Q: What is the target, and how does the starting design sit on it?

A: The target is the ATP synthase epsilon chain from Proteiniclasticum sp. QWL-01, and the binder is a 63-residue minibinder. All structures and binding outcomes here are computed, not measured.

Target sequence: MHLKIVTMEQTLWDEEILSIQAESPTGQFVILSHHAPLIAMTIPSPTVLTLADRQKKILYTGDGILRVLNNEVIFITDQAEWKEALDATGIRAQLATVERELTSPGAPTHLKEEKIRLTAQLKTALLPE

Starting design: MIYIRVEYEQDGKIKYFDFENFKKSRVKALIDIFKKMQKKGIKIIGAKYSEDKKEPKKFKEVF

Here is the predicted structure of the unmutated complex.
């Protein structure tokens, strides 16, 4: 099954895979070869690729759209980052700061979205292979 | 500026609408629109885009 992962500026992945696990607003789902046609929205979450040699590649993906058609998967997302590039210690510190600021009156509105992103990035960074 | 066509299903029929996007990225614009349509319970089938304002029917696949 061919997978293409596209962000705003680049194609992050364009190779064959065995499966992709992603998360929609209604829960996690897995796409295998010869899956029926599908269009799904994704939320900030870990995304897990299983490769032909059964190795896994794990990345953070933000909000996105995933299309399955004719044994091809195209995953469009506003942000993506490989698990190995995520700094869990730095993410924990940023998350603590954001959570503290959200308890204050007049907190900037973007902080709720930041909390969601940082939480998903931390989950991705800590996910076992 | 780009034109985006969103294809959706309503009453068992495939429909579409076009809109002008002033955002820098078709990816961001499309995600924003899909979120709005999903909140309204609209079933999205696909999306296309065109950078040619004069010939918007020359759509390219977004995905």
């Amino acid at each position: 099954m061919h997978l293409k992962i596209v962000t705003m500026e680049q194609t992050l992945w364009d190779e064959e895979i065995l499966s992709i696990q992603a998360e929609s607003p209604t829960g996690q789902f897995v796409i295998l070869s010869h899956h029926a046609p599908l269009i799904a929205m994704t939320i900030p979450s870990p995304t897990v690729l299983t490769l032909a040699d059964r190795q896994k590649k794990i990345l953070y993906t933000g909000d996105g759209i995933l299309r399955v058609l004719n044994n091809e998967v195209i995953f469009i997302t506003d942000q993506a980052e490989w698990k190995e590039a995520l700094d869990a210690t730095g993410i924990r510190a940023q998350l603590a700061t954001v959570e503290r600021e959200l308890t204050s009156p007049g907190a900037p509105t973007h902080l709720k979205e930041e909390k969601i992103r940082l939480t998903a990035q931390l989950k991705t960074a800590l996910l076992p292979e | 500026m780009i034109y985006i066509r969103v294809e959706y299903e309503q009453d068992g029929k495939i429909k579409y609408f076009d809109f002008e996007n002033f955002k820098k990225s078709r990816v961001k614009a499309l995600i924003d629109i899909f979120k709005k349509m999903q909140k309204k319970g609209i079933k999205i089938i696909g999306a296309k885009y065109s950078e040619d304002k004069k010939e918007p029917k020359k759509f390219k696949e977004v995905f």

The binder's first helix lays Val27, Leu30, Ile31, Phe34 and Gln38 across a largely hydrophobic target surface that includes Met8, Met41, Ile65 and Ile76. Just before the helix, Ser25 touches target Met8. Binder Lys35 and Glu61 form salt bridges with target Asp63 and Arg67, respectively. The binder's terminal Phe63 rests against target Ile39, Ile65, Arg67, Ile74 and Ile76. Each trial is compared with the best design so far, called the reference.

Q: What does Ser25Asn do?

A: It is predicted to boost binding. Serine in this loop only leans on target Met8, while asparagine keeps that contact and adds a hydrogen bond to the Met8 backbone. The longer amide probably reaches a polar group that serine misses. Asn25 is carried forward.

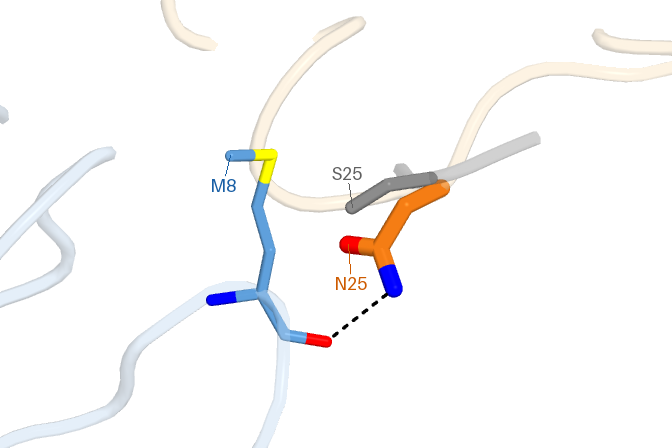
Ser25Asn beside target Met8, with the old side chain gray, the new one orange and target residues blue. In every panel, a dashed line is a polar contact in that particular model; a bond that most other predictions lack is treated as absent in the text.

Q: What about Val27Thr, Ile31Phe and Phe34Ala together?

A: This variant is expected to be a much weaker binder. In the reference, these helix positions cover target Met8, Ile76, the Asp63 to Ile65 stretch and Met41. The variant cannot be placed reliably, so its contacts are unknown. Phenylalanine may crowd position 31 and alanine may leave a gap at 34, but no single replacement can be blamed. The reference stands.

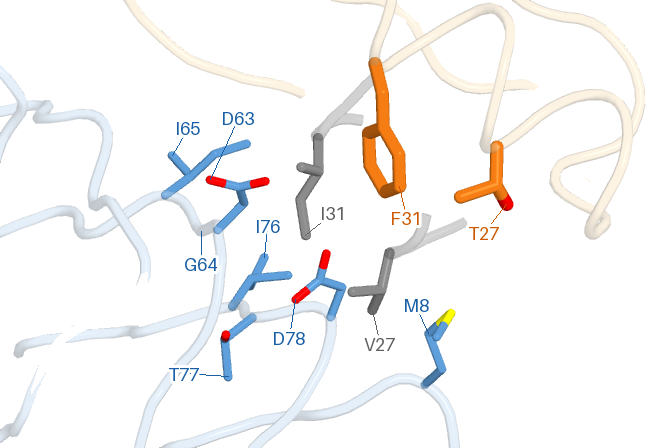
Ile31Phe and Val27Thr, laid onto the earlier pose, near target Met8, Asp63, Ile65 and Ile76.

Q: How do Val27Ile, Ile45Thr and Glu61Ser fare?

A: The trio is predicted to stabilize the complex. Ile27 keeps valine's contacts with target Thr7, Met8 and Ile76 and also reaches Thr77. Strand position 45 only grazes target Ile39 either way. Glu61 has no lasting contact in this reference, nor does Ser61. The extra carbon at 27 is a plausible contributor, though it is not tested alone. All three are kept.

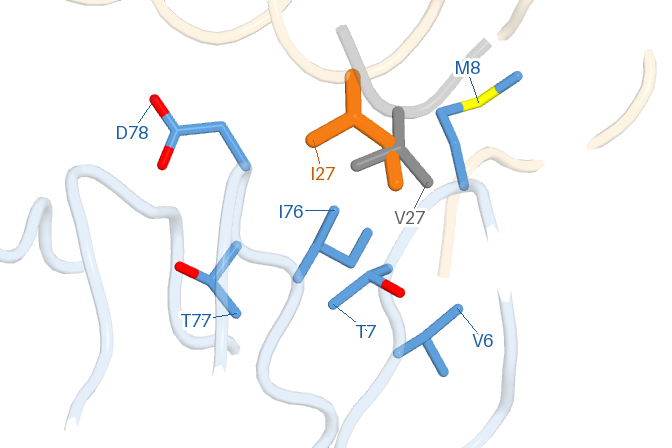
Val27Ile among target Thr7, Met8, Ile76 and Thr77.

Q: And Phe22Glu?

A: The replacement is predicted to be deleterious. Neither residue at this loop position holds a contact with the target, so the interface does not explain the result. Trading an aromatic ring for a charge might unsettle the binder's own fold. Phe22 stays.

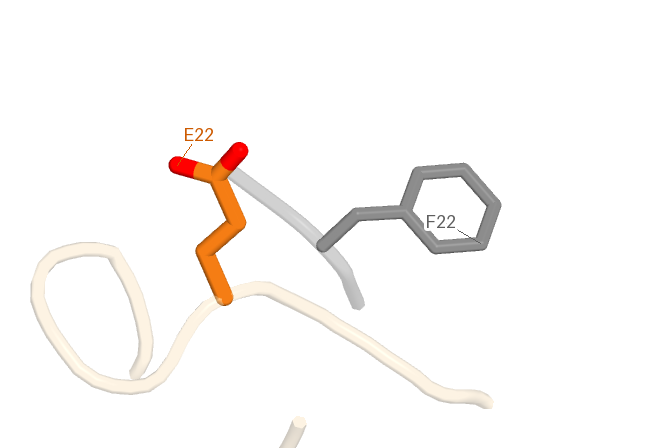
Phe22Glu, with the old binder laid onto the new pose and no target residue near enough to draw.

Q: What happens with Ile27Met?

A: The design is predicted to bind more weakly. Methionine still meets target Thr7, Met8 and Ile76, but exchanges Thr77 for Val6. A long, flexible side chain may fit this spot less snugly than a compact, branched one. The reference keeps Ile27.

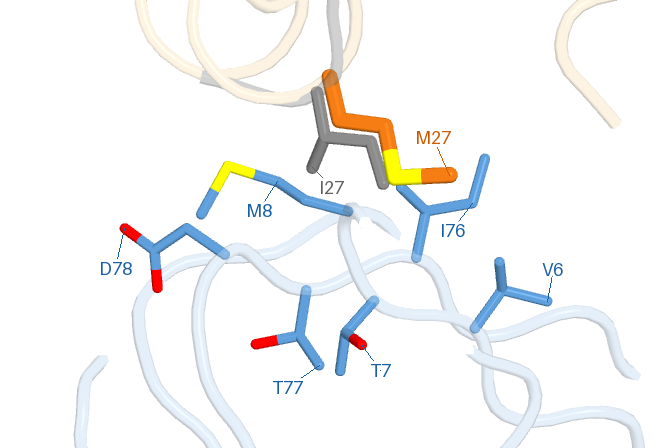
Ile27Met beside target Val6, Thr7, Met8, Ile76 and Thr77.

Q: What does Phe63Arg do at the binder's end?

A: It is predicted to diminish binding sharply. Phenylalanine lies against target Ile65, Arg67, Ile74 and Ile76, whereas the arginine variant has no dependable modelled position. A positive charge probably sits poorly among isoleucines and next to another arginine. Phe63 is retained.

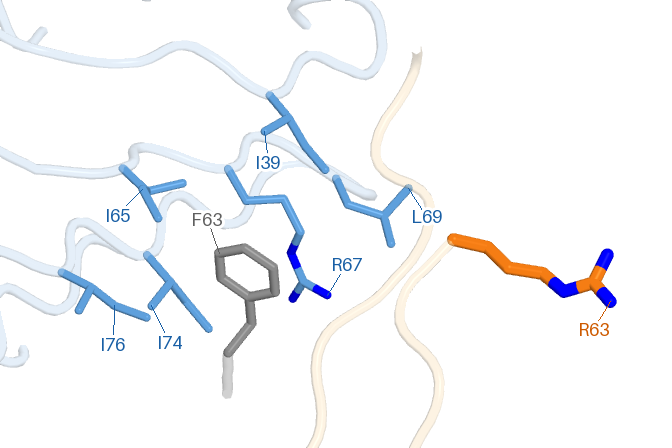
Phe63Arg, laid onto the earlier pose, near target Ile39, Ile65, Arg67, Ile74 and Ile76.

Q: How does Ile27Thr turn out?

A: This design is predicted to bind more tightly. Threonine gives up isoleucine's contacts with target Thr7 and Ile76, but hydrogen bonds to the Met8 backbone and rests against Thr77 and Asp78. Binder Leu30 now reaches target Met8 and Ile76, and binder Arg26 meets target Glu9. Threonine is branched like isoleucine, and its hydroxyl seems to suit this polar edge. The result also suggests that the earlier trio containing Val27Thr suffered from its other replacements. Thr27 joins the reference.

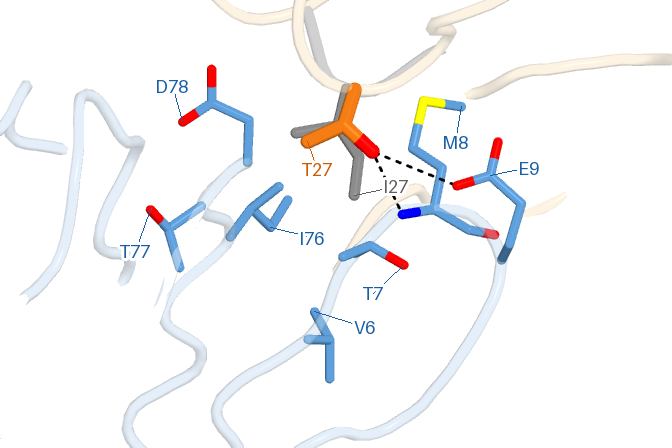
Ile27Thr near target Met8, Glu9, Ile76, Thr77 and Asp78.

Q: What about Thr27Val, Pro56Gly and Lys60Glu?

A: Together they are predicted to destabilize the complex greatly. Valine touches target Met8 and Ile76 but has no hydroxyl for the backbone hydrogen bond, and binder Arg26 and Leu30 lose the contacts they had gained. Loop positions 56 and 60 make no persistent target contact before or after, though they could affect the binder's shape. The causes cannot be separated, and none is kept.

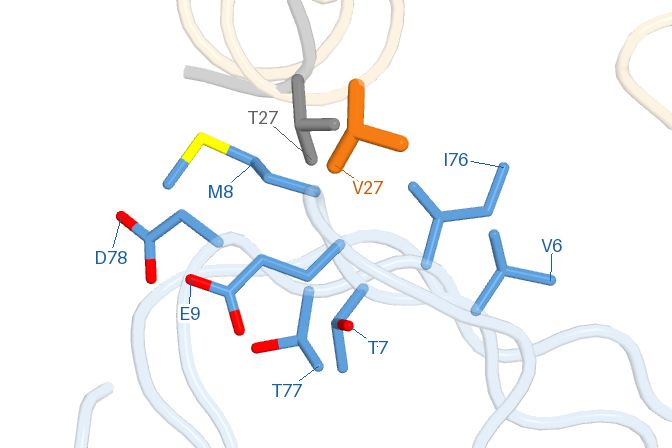
Thr27Val near target Met8, Ile76, Thr77 and Asp78.

Q: And Gly46Met?

A: It is expected to give a weaker binder. This strand position merely brushes target Ile39 with either residue, so the added bulk gains little. Elsewhere, binder Arg26 leaves target Met8 and Glu9, and Leu30 leaves Met8, which may reflect a shifted fit. Gly46 stays.

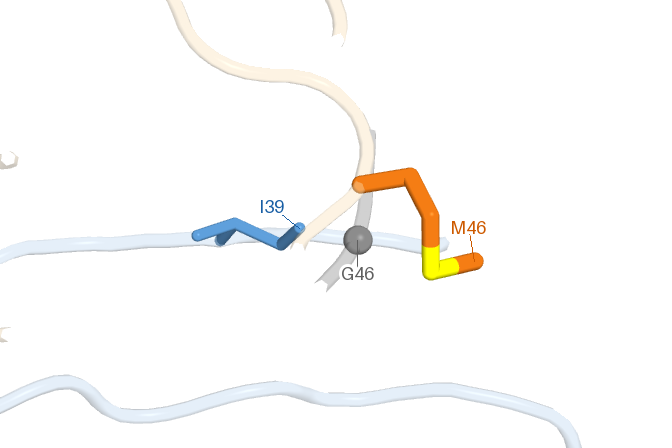
Gly46Met beside target Ile39.

Q: What comes of Ile2Thr, Leu30Met and Gln38His?

A: The combination is predicted to be strongly deleterious. Leu30 spans target Met8, Ile65 and Ile76, while methionine holds only Met8. Position 2, in the first strand, loses a faint touch on target Met8, and His38 meets target Met41 as glutamine does. Thinner packing at 30 is a likely cause, though not an isolated one. The reference is unchanged.

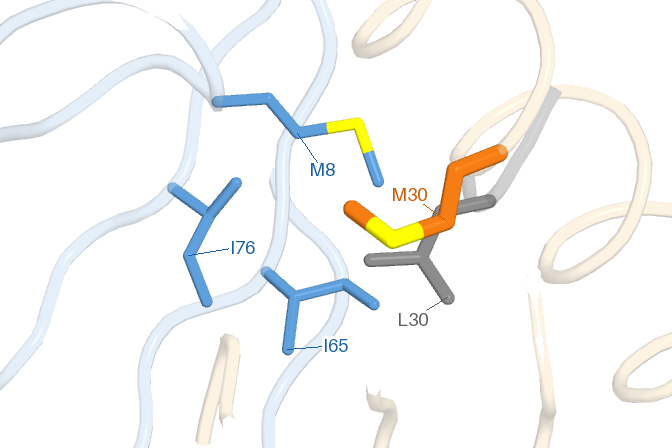
Leu30Met among target Met8, Ile65 and Ile76.

Q: What does Leu30His do?

A: It is predicted to diminish binding greatly. Histidine only skims target Ile65 and leaves Met8 and Ile76. The hydrogen bond from binder Thr27 and the Arg26 contacts with target Met8 and Glu9 also disappear. A flat, polar ring appears to be a poor match for this hydrophobic patch. Leu30 remains.

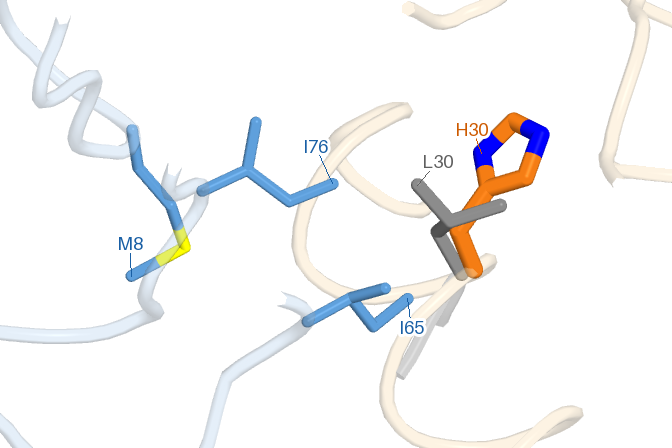
Leu30His among target Met8, Ile65 and Ile76.

Q: How about Thr27Val, Lys39Glu and Gly46Ser?

A: This variant is predicted to bind more weakly. Valine contacts target Met8, Ile76 and Thr77, but the hydrogen bond is again gone, and binder Arg26 withdraws from target Met8 and Glu9. Binder helix position 39 stays off the target, and position 46 still only grazes target Ile39. The result fits a role for the Thr27 hydroxyl without proving it. All three are dropped.

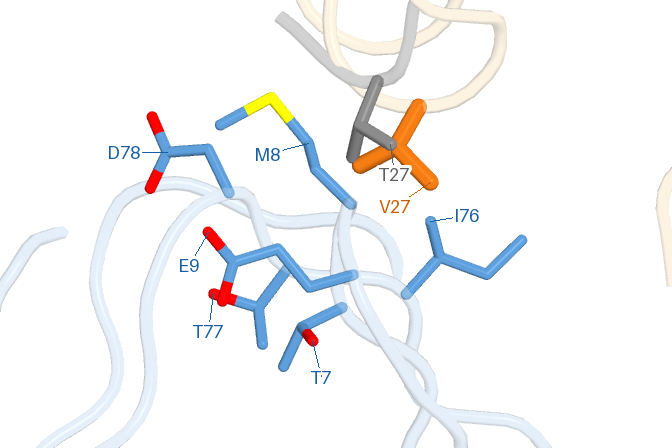
Thr27Val beside target Thr7, Met8, Ile76 and Thr77.

Q: And Thr27Ile, Leu30Val and Gln38Glu?

A: The set is predicted to destabilize the complex. Ile27 touches only target Met8, with no hydrogen bond, and Val30 makes just glancing contact with target Ile65 and Ile76. Glu38 stays against target Met41. A new salt bridge between binder Lys28 and target Asp78 apparently does not make up for the losses. The reference stands.

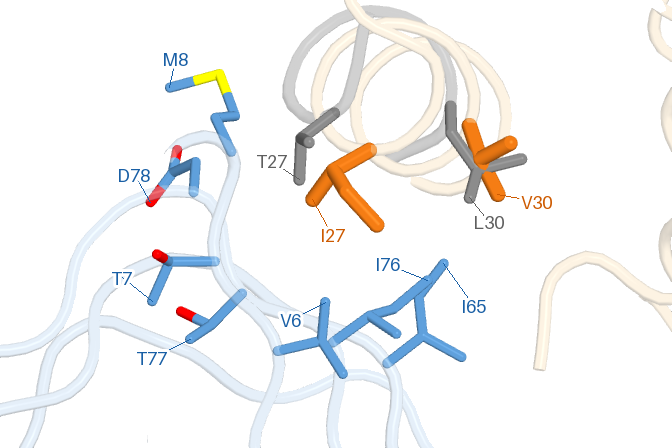
Thr27Ile and Leu30Val near target Met8, Ile65, Ile76 and Asp78.

Q: What does Tyr49Trp do?

A: It is predicted to be beneficial. Both residues reach from the binder's third strand to target Met8, and the larger indole may cover the methionine more fully. Binder Asn25 also gains a hydrogen bond to target Asp78, while binder Ile31 loses touch with target Thr77. Trp49 is carried forward.

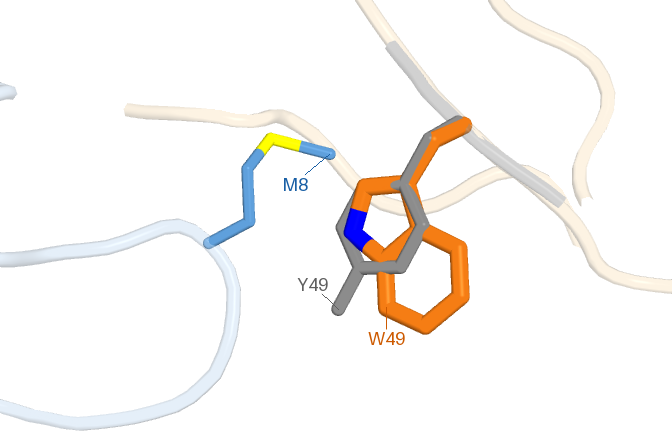
Tyr49Trp beside target Met8.

Q: What happens with Leu30Val?

A: The design is expected to be a far weaker binder. Valine hardly reaches target Met8 and Ile65 and misses Ile76. Binder Thr27 gains a hydrogen bond to target Glu9, but Asn25 loses its bond to target Asp78. Since valine is also hydrophobic, the position seems to need leucine's reach and shape as well. Leu30 is kept.

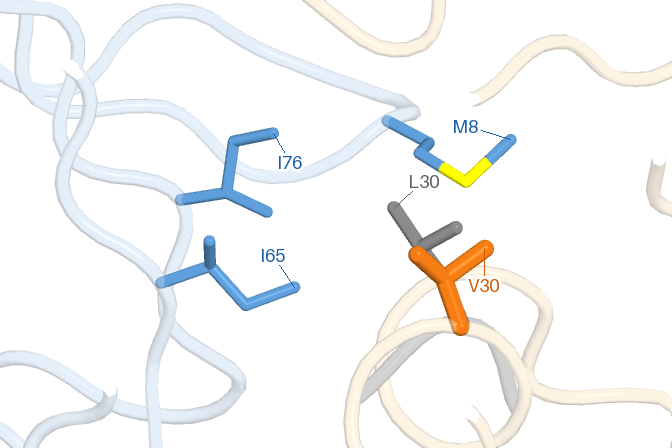
Leu30Val among target Met8, Ile65 and Ile76.

Q: How does Phe63Ile fare?

A: It is predicted to bind much more weakly. Isoleucine keeps target Ile65, Arg67 and Ile76, and even gains a backbone hydrogen bond with Arg67, but it loses Ile39 and Ile74. The broad ring probably fills this site in a way that a smaller aliphatic group cannot. Phe63 stays.

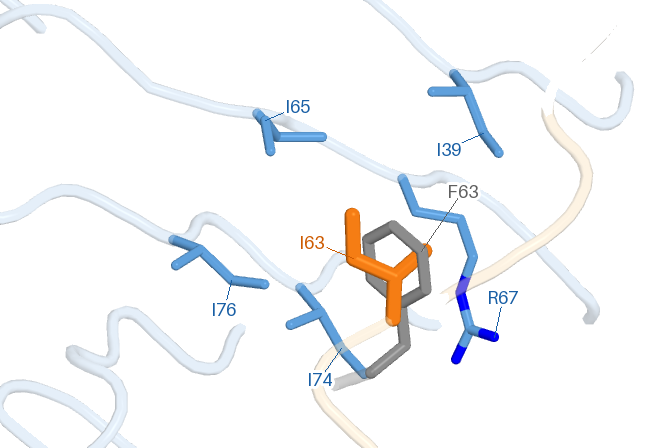
Phe63Ile among target Ile39, Ile65, Arg67, Ile74 and Ile76.

Q: What about Lys35Asn, Gly46Trp and Val62Tyr?

A: They are predicted to destabilize the complex severely. Neutral Asn35 loses the salt bridge with target Asp63 and only brushes Met41. Trp46 reaches target Arg67, but Tyr62, in the terminal loop, loosens valine's contact with target Ile76. The hydrogen bonds of binder Asn25 and Thr27 vanish too. Lost charge pairing and added bulk could both contribute. None is adopted.

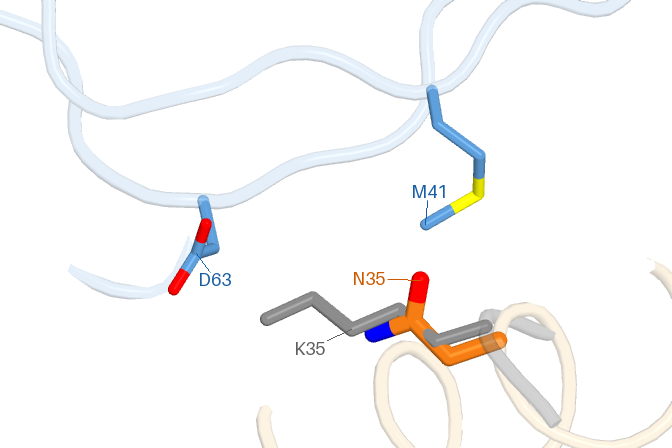
Lys35Asn near target Met41 and Asp63.

Q: Which design is best overall?

A: It is the reference carrying Ser25Asn, Val27Thr, Ile45Thr, Tyr49Trp and Glu61Ser relative to the start. It is predicted to bind much more tightly than the starting design, with a confidently modelled interface.

Final design: MIYIRVEYEQDGKIKYFDFENFKKNRTKALIDIFKKMQKKGIKITGAKWSEDKKEPKKFKSVF

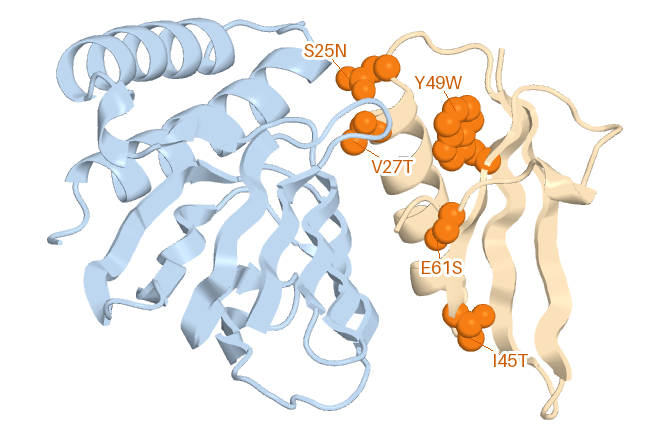
The final complex, with the target pale blue, the binder pale orange and side chains that differ from the start as orange spheres.

Q: What does this target want from a binder?

A: The predictions favor a closely fitted hydrophobic center with polar contacts at its edge. Binder Leu30 spans target Met8, Ile65 and Ile76, and binder Phe63 fills the site formed by target Ile39, Ile65, Arg67, Ile74 and Ile76. Tryptophan is preferred to tyrosine at 49, against target Met8. Binder Ile31, Phe34 and Val62 extend the hydrophobic surface, though none is tested alone.

At the edge, the predictions favor threonine at 27, bonded to the target Met8 backbone, and asparagine at 25, which ends up bonded to target Asp78. Binder Arg26 and Lys35 pair with target Glu9 and Asp63, but their separate contributions are unknown.

They argue against shorter or polar residues at 30, arginine or isoleucine in place of the ring at 63, and losing the hydroxyl at 27. Methionine at 46 and glutamate at 22 are also disfavored, even though those positions have little or no contact with the target.